# Tuning an antibody against a Nitrosomonas helix-turn-helix motif

The target is a helix-turn-helix motif from Nitrosomonas: MEKITDSSGNIFTDLGFNPEQSAIYTLRAELMSNLRKTIRERKWTQEEAAKVLNIGQSRVSDLMRGKWEKFSLDMLITLAIRVGKRIGITVV

The starting antibody Fv, numbered sequentially along each chain: VH: EVQLQQSGPELVKPGASVKMSCKASGYTATHNVSHWNKQSHGKSLEWIGYIGFSSPLTGYNHKFKGKATLTVDKSSSTAYMDVRTLTSEDSAVYYCGRGFPNKYFYWGQGTTLTVSS VL: DVLMTQTPLSLPVSLGDQASISCRSSQTLDSSNGSNYLEWYLQKPGQSPKLLIYKVSNRFSGVPDRFSGSGSGTDFTLKISRVEAEDLGVYYCFQISFGHNTFGGGTKLEIK

Predicted starting complex, target first:
């Protein structure tokens, strides 16, 4: 008997992206989550975060609201480095 | 098995804001996307946007940017939609849905919004 | 945005007739991994839409075999081999291919 579940466990697959896109977009989402966590842990205002990240305050608001489509992987890696993160890639 | 219960009908004046809810029950998955759709009387459905529960990733139909704001409460499996600066063109039935391309949508019963002076 | 155009807008039938509803997308729908993200729904007054067909041609559980979906690229069709009273309502095509969703304008299946 076939069982239908409510979720695939990956939001981008659920949104209709193919596996290659879903993998790339998951990395973008993970970087965004890390950046939001960093901003909260450092207790920055959006204005302070905008200065550290060297982006407009409206872009910080987009980040905090999860508007992932507005952030490329290149952009997110750049922002991570600006807040002092190191980026490594593991291929398995 | 999944049931989506939406908040009741709203009658509001132009210029106000309204917040609607969509509570899910009867499912065990930890990752979910909540979609919202608008249907004006006698017209087709228009997709408004989505929000993810585990990570509040969002996407909006450009037509509704600035008009609608989506939020979630993961602990209660409830999605919310705020619609601001209401006009008569916002009068519609609003449906929440949960779904993805290799499965199907579960639809709420709809929330009727009437904006009248 | 992908536009979905349905024809006809109104389809009057007698019970037992065959019905055919067309949906055309403004862009080729993505079929990476062999999947097309096109669904068909039936909506009756006062109710939410009900899924009939997903991934172009797969009938949802409990949907009678008189419903069939077909198509590829930009052209998709829903057929009902013998219309019954419970089939009356508004039919919508719906696409999920680019991180967002688009509905067709609807086709009202009604008694002549």
């Amino acid at each position: 008997m076939e069982k239908i579940t409510d979720s695939s466990g990956n939001i981008f697959t659920d949104l209709g992206f193919n596996p290659e896109q879903s993998a790339i977009y998951t990395l973008r989402a993970e970087l965004m989550s890390n950046l939001r966590k960093t901003i909260r842990e450092r207790k920055w205002t959006q204005e302070e975060a905008a200065k550290v990240l060297n982006i407009g305050q409206s872009r910080v608001s987009d980040l905090m609201r999860g508007k992932w489509e507005k952030f490329s992987l290149d952009m997110l890696i750049t922002l991570a480095i600006r807040v002092g993160k190191r980026i490594g890639i593991t291929v398995v | 098995e999944v049931q989506l219960q939406q908040s009741g009908p709203e009658l509001v004046k132009p210029g106000a804001s309204v917040k609607m809810s969509c509570k899910a029950s009867g499912y065990t998955a930890t990752h979910n996307v909540s979609h919202w759709n608008k249907q004006s009387h006698g017209k087709s459905l228009e997709w408004i946007g989505y929000i993810g529960f585990s990570s509040p990733l969002t996407g909006y139909n450009h037509k509704f940017k600035g008009k609608a704001t989506l939020t979630v409460d993961k602990s209660s499996s409830t999605a919310y939609m705020d619609v601001r600066t209401l006009t008569s063109e916002d009068s519609a039935v609003y449906y929440c849905g949960r779904g993805f391309p290799n499965k199907y949508f579960y639809w709420g019963q709809g929330t009727t919004l009437t904006v009248s002076s | 945005d992908v536009l979905m155009t349905q024809t006809p807008l109104s389809l009057p039938v007698s019970l037992g007739d065959q019905a055919s509803i067309s949906c055309r997308s403004s862009q080729t729908l993505d079929s990476s991994n062999g999947s097309n993200y096109l669904e068909w729904y039936l909506q009756k007054p006062g109710q939410s839409p009900k899924l009939l067909i997903y991934k172009v041609s797969n009938r949802f559980s409990g949907v009678p075999d008189r419903f069939s979906g077909s198509g590829s690229g930009t052209d998709f069709t829903l057929k009902i081999s013998r219309v019954e009273a419970e089939d009356l309502g508004v039919y919508y095509c719906f696409q999920i291919s680019f991180g967002h969703n688009t509905f067709g304008g609807g086709t009202k299946l009604e008694i002549k």

All structures and effects here come from computation, not from experiment.

## 1. Is heavy Y50F/light S97H predicted to bind more strongly?

Prediction: No, it appears to bind far more weakly than the start.

Heavy Y50, in CDR-H2, rests against target L15 and hydrogen-bonds to target W68, while light S97 only grazes target G16. Phenylalanine lacks the hydroxyl for that bond and histidine adds bulk, so either could be responsible. The variant has no reliable pose to inspect.

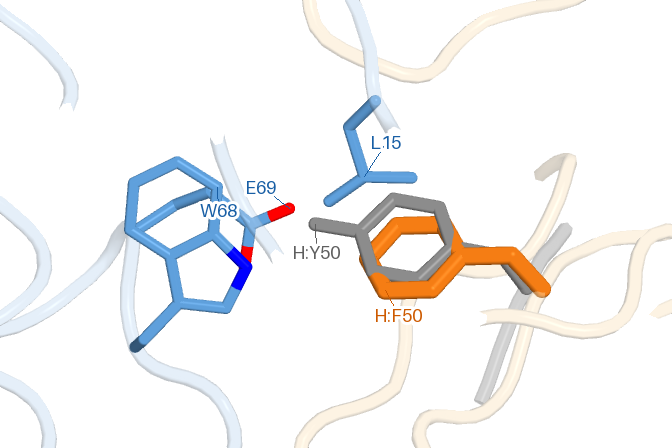
Heavy Y50F near target L15, W68 and E69, with the old side chain gray, the new one orange and target residues blue. The close-ups each come from a single predicted structure, whose polar contacts are dashed; the text follows the consensus of the predictions, so the two can differ.

## 2. Does heavy T58P/F100Y improve modelled binding?

Prediction: No, it binds worse.

Heavy T58 hydrogen-bonds to the backbone of target R65 and G66, and heavy F100 lies against target D6 and S7. Proline has neither a hydroxyl nor a backbone NH to offer, making it the likelier culprit, but without a trustworthy pose the tyrosine cannot be cleared.

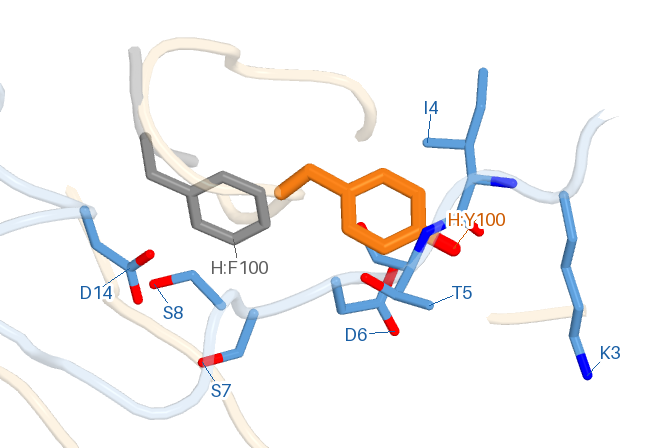
Heavy F100Y, laid onto the earlier pose, near target D6, S7 and D14.

## 3. Is light S32T expected to strengthen binding?

Prediction: No, it is probably neutral.

In CDR-L1, serine sits against target N18, whereas threonine only brushes it. Light N33 also loses target P19, so these contacts seem to matter little. The start remains the running best.

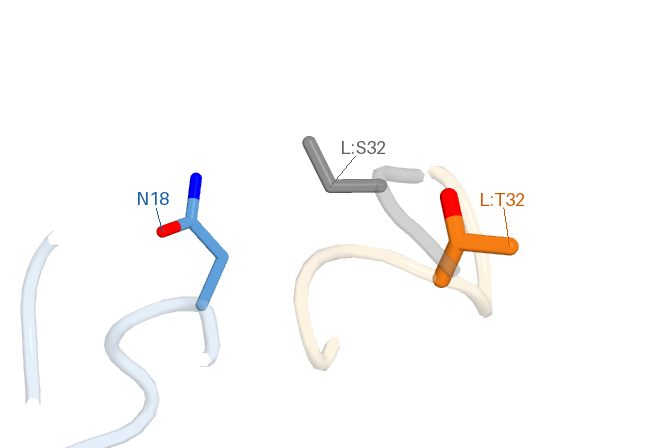
Light S32T beside target N18.

## 4. Is predicted binding lost with heavy S55Y/P56E?

Prediction: No, it improves, and this design becomes the running best.

Heavy S55 hydrogen-bonds to target R36, which heavy P56 scarcely reaches. Now Y55 lies along target helix residues A29, E30 and S33 and bonds to R36 through its backbone, while E56 forms a salt bridge with that arginine. Added surface and paired charges plausibly outweigh lost contacts with target T13 and P19, though their shares are unknown.

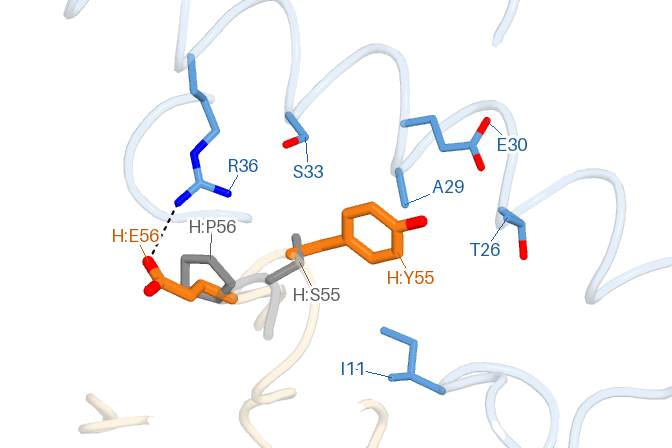
Heavy S55Y/P56E with target A29, E30, S33 and R36.

## 5. Is light G99W predicted to bind more strongly?

Prediction: No, it appears comparable, and is not kept.

This CDR-L3 glycine makes a backbone hydrogen bond with target L15. Tryptophan instead nestles among target F12, L15, F17, Y25 and W68. The pose shifts and new contacts form elsewhere, but heavy V33 and Y50 lose their hydrophobic packing, so gains and losses seem to cancel.

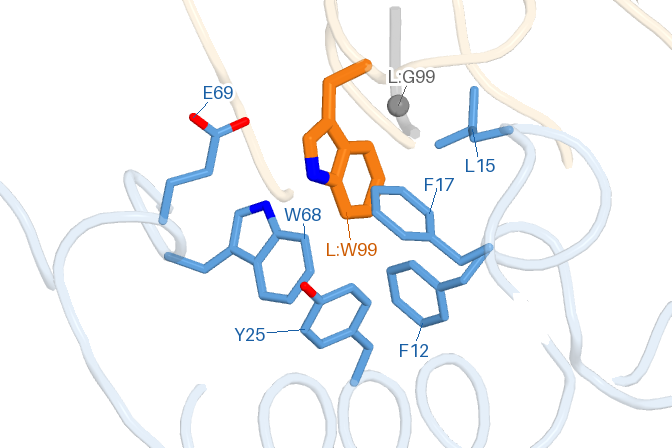
Light G99W among target F12, L15, F17, Y25 and W68.

## 6. Does light S35Y improve modelled binding?

Prediction: No, binding stays about the same.

The CDR-L1 serine skims target G16, and tyrosine merely skims T13 as well. The ring apparently finds little to pack against, and the running best stands.

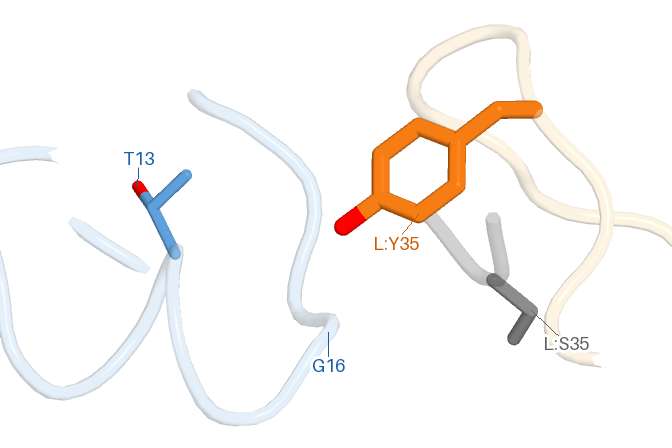
Light S35Y near target T13 and G16, with the old binder laid onto the new pose.

## 7. Is heavy L57V expected to strengthen binding?

Prediction: No, it is probably neutral, so leucine stays.

Heavy L57 occupies a largely hydrophobic patch of target I11, F12, A29, G66 and W68. The shorter valine keeps F12, A29 and W68, which may be the contacts that count.

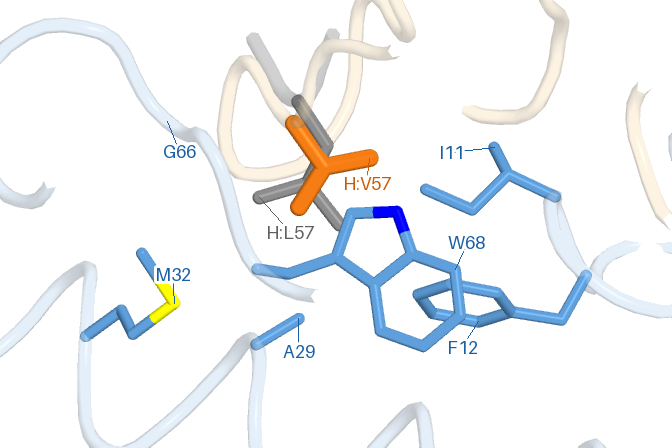
Heavy L57V with target I11, F12, A29, G66 and W68.

## 8. Is predicted binding lost with light N101H?

Prediction: No, it rises, giving a new running best.

Neither residue makes steady contact with the target. However, heavy Y50 gains a hydrogen bond to target E69, and light F98 now packs against target F17. The histidine may act indirectly, by shaping CDR-L3.

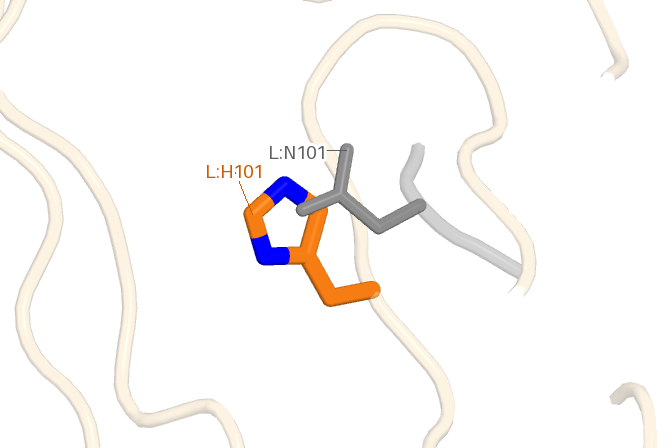
Light N101H, with no target residue close enough to draw.

## 9. Is heavy N102M/light S31L predicted to bind more strongly?

Prediction: No, it appears to bind more weakly.

Neither original residue holds the target, and of the replacements only light L31 even grazes it, at G16. The pose moves, and heavy H31 picks up target G9, but both contacts gained in design 8 disappear, which may explain the decline.

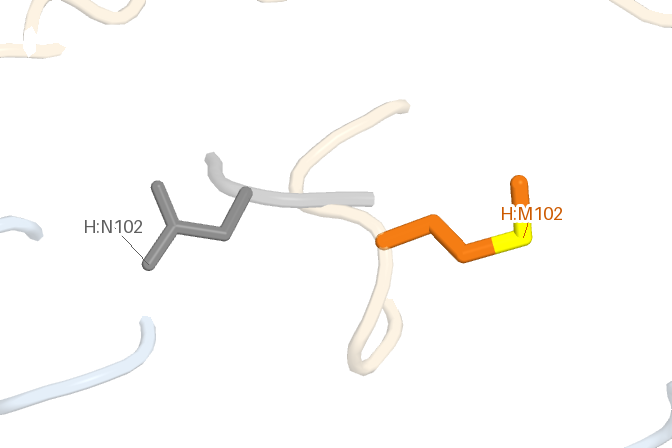
Heavy N102M, with the old binder laid onto the new pose and no target residue close enough to draw.

## 10. Does heavy G99R/light H100K improve modelled binding?

Prediction: No, it binds worse.

Light H100 packs against target E69 and hydrogen-bonds to it. Lysine loses that hold despite its complementary charge, and the new heavy R99 hardly reaches target D14. Heavy Y50 also lets go of E69, and heavy Y60 of target K67. Opposite charges alone seem insufficient without the geometry to pair them.

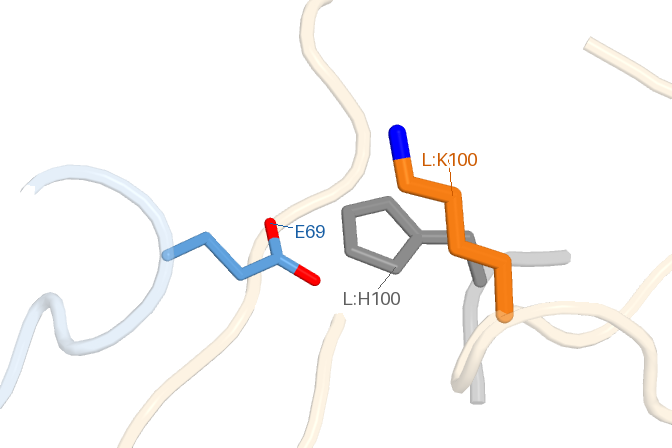
Light H100K beside target E69.

## 11. Is heavy P101I/N102I expected to strengthen binding?

Prediction: No, it probably weakens it.

In CDR-H3, P101 rests on target D14, while N102 has no steady partner. I101 keeps only a glancing contact and I102 adds none. The pose shifts, gaining contacts with target G9 and G16 but losing heavy Y50's bond to E69 and heavy Y60's packing on K67. The original pair may help shape the loop.

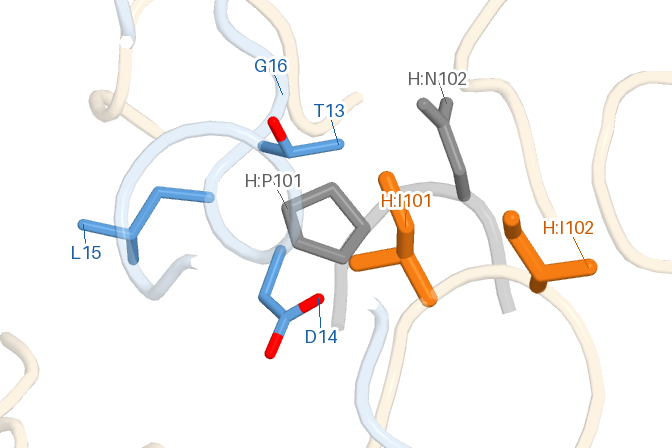
Heavy P101I/N102I near target T13, D14, L15 and G16.

## 12. Is predicted binding lost with heavy F100W/light G99W?

Prediction: Yes, it declines sharply.

Heavy F100 has no steady contact at this stage, and light G99 just brushes target L15. The tryptophans reach target S7 and target L15 and F17, respectively, but the pose shifts and both hydrogen bonds to target E69 break. Light G99W alone was neutral on an earlier background, so heavy F100W or the combined bulk may be responsible.

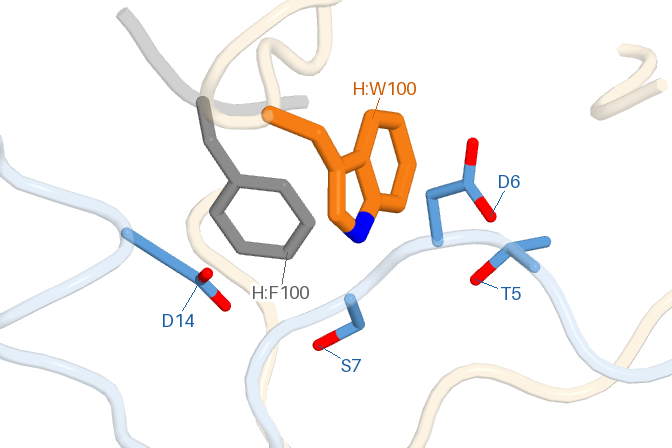
Heavy F100W near target T5, D6, S7 and D14.

## 13. Is heavy H31L/Y50K predicted to bind more strongly?

Prediction: No, it appears far weaker.

Heavy H31 now has no stable partner, whereas heavy Y50 engages target L15, W68 and E69. Lysine could in principle pair with E69, but has no ring to lay against L15. No dependable pose emerges, so this explanation is tentative.

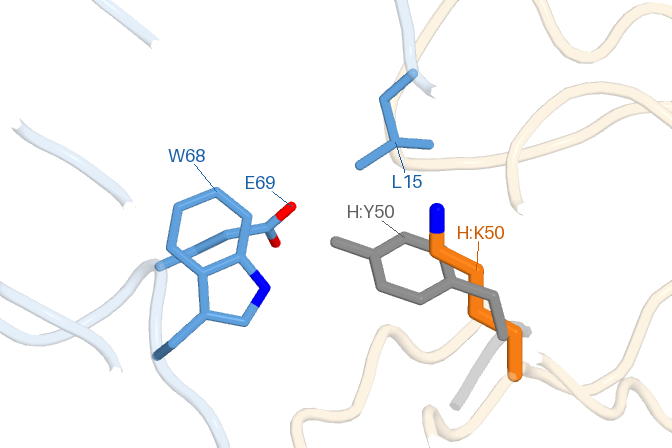
Heavy Y50K with target L15, W68 and E69.

## 14. Does heavy Y50R/light H100N improve modelled binding?

Prediction: No, it binds much worse.

Both original residues hydrogen-bond to target E69, and replacing them leaves no credible pose. Phenylalanine, lysine and arginine at heavy 50 have all accompanied large predicted losses. That suggests tyrosine's ring and hydroxyl both matter, although each design carries a second substitution.

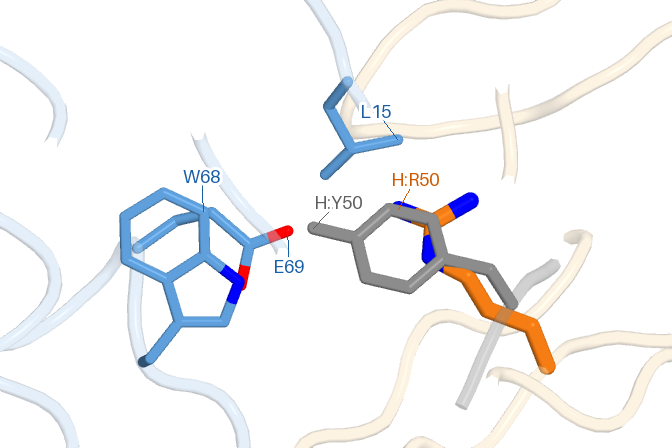
Heavy Y50R with target L15, W68 and E69.

## 15. Is heavy H31S/light S32T expected to strengthen binding?

Prediction: Yes, likely, and it becomes the running best.

Heavy S31, in CDR-H1, restores a backbone hydrogen bond to target S7 that histidine made at the start but has since lost. Light 32 has no steady contact before or after. Light S32T alone was neutral on the starting design, which points toward the small heavy-chain serine, perhaps letting its backbone approach more closely.

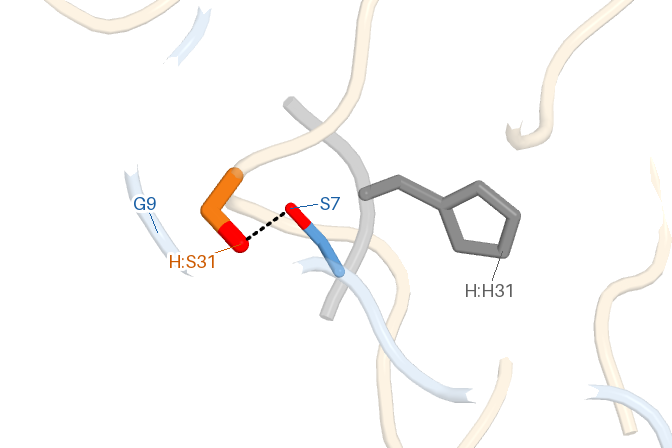
Heavy H31S near target S7 and G9.

## 16. Is predicted binding lost with heavy L57I?

Prediction: No, it is preserved, with no gain to carry forward.

Isoleucine contacts the same target residues as leucine: I11, F12, A29 and W68. Heavy V33 gains target I11, while heavy Y50 loses its bond to E69, so that bond alone seems not to be decisive. As with valine, this patch appears tolerant of branched hydrophobic side chains.

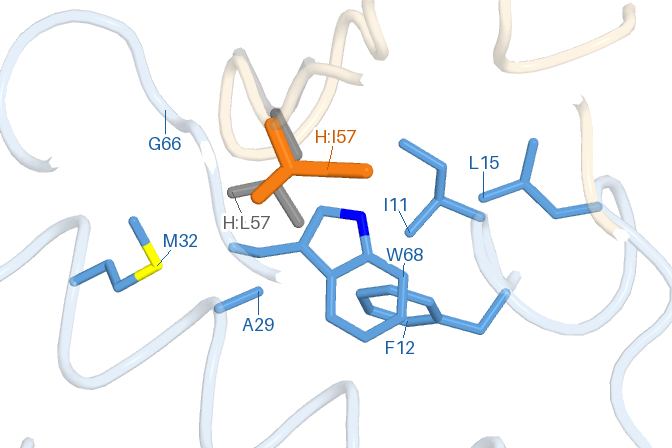
Heavy L57I among target I11, F12, A29 and W68.

## 17. Is heavy N102M/light I96A predicted to bind more strongly?

Prediction: No, it appears to bind more weakly.

Neither original residue steadily touches the target, and the replacements only graze target G16 and L15, respectively. Heavy V33 gains target I11, but light F98 loses G16 and F17. Every design replacing heavy N102 has fared worse, hinting at a structural role, though none changes it alone.

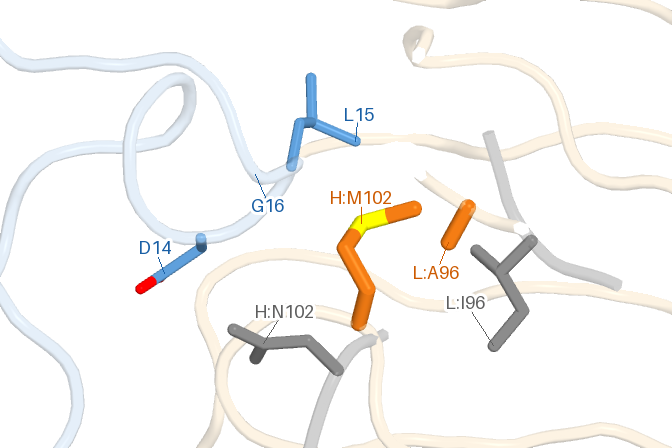
Heavy N102M/light I96A near target D14, L15 and G16.

## 18. Does light F98N improve modelled binding?

Prediction: No, binding stays about the same, and phenylalanine is retained.

Light F98 covers target G16 and F17. Asparagine keeps the F17 contact, and heavy V33 gains target I11, so an aromatic ring seems optional here.

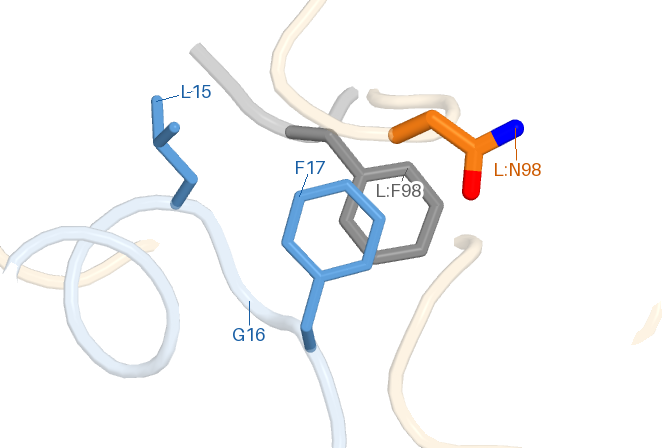
Light F98N near target L15, G16 and F17.

## What this target wants

The overall best is design 15, carrying heavy H31S/S55Y/P56E and light S32T/N101H. It has a confidently modelled interface and is predicted to bind far better than the start.

Its sequence: VH: EVQLQQSGPELVKPGASVKMSCKASGYTATSNVSHWNKQSHGKSLEWIGYIGFSYELTGYNHKFKGKATLTVDKSSSTAYMDVRTLTSEDSAVYYCGRGFPNKYFYWGQGTTLTVSS VL: DVLMTQTPLSLPVSLGDQASISCRSSQTLDSTNGSNYLEWYLQKPGQSPKLLIYKVSNRFSGVPDRFSGSGSGTDFTLKISRVEAEDLGVYYCFQISFGHHTFGGGTKLEIK

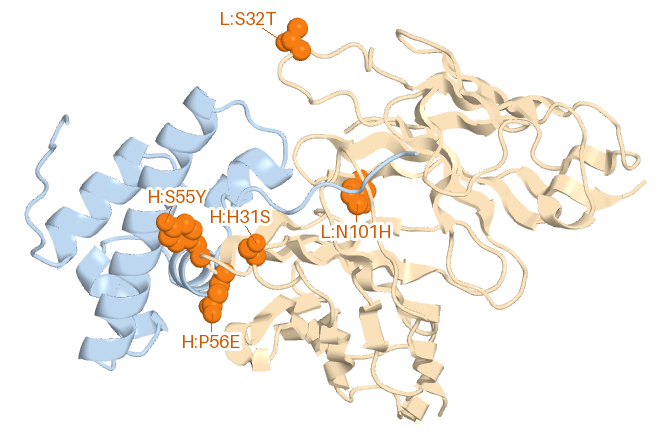
The final complex, with the target pale blue, the binder pale orange and side chains that differ from the start as orange spheres.

The predictions favor an interface centered on CDR-H2. They prefer tyrosine at heavy 50, against target L15, W68 and E69, and an aromatic and acidic pair at heavy 55 and 56, covering the target helix and engaging R36. Heavy 57 accepts leucine, isoleucine or valine against target F12, A29 and W68, while heavy T58 supplies hydrogen bonds to the target backbone around G66.

Around that core, they favor a small serine at heavy 31 near target S7, histidine at light 100 for target E69, and histidine at light 101 as apparent indirect support. Light 32, 35 and 98 tolerate the substitutions tried.

They argue against replacing heavy Y50, putting proline at heavy 58, or adding bulk or hydrophobic residues across heavy 99 to 102, although these warnings all rest on paired substitutions. New positive charges near the target's acidic residues bring no predicted gain, and neither do large side chains that shift the pose and cost existing contacts.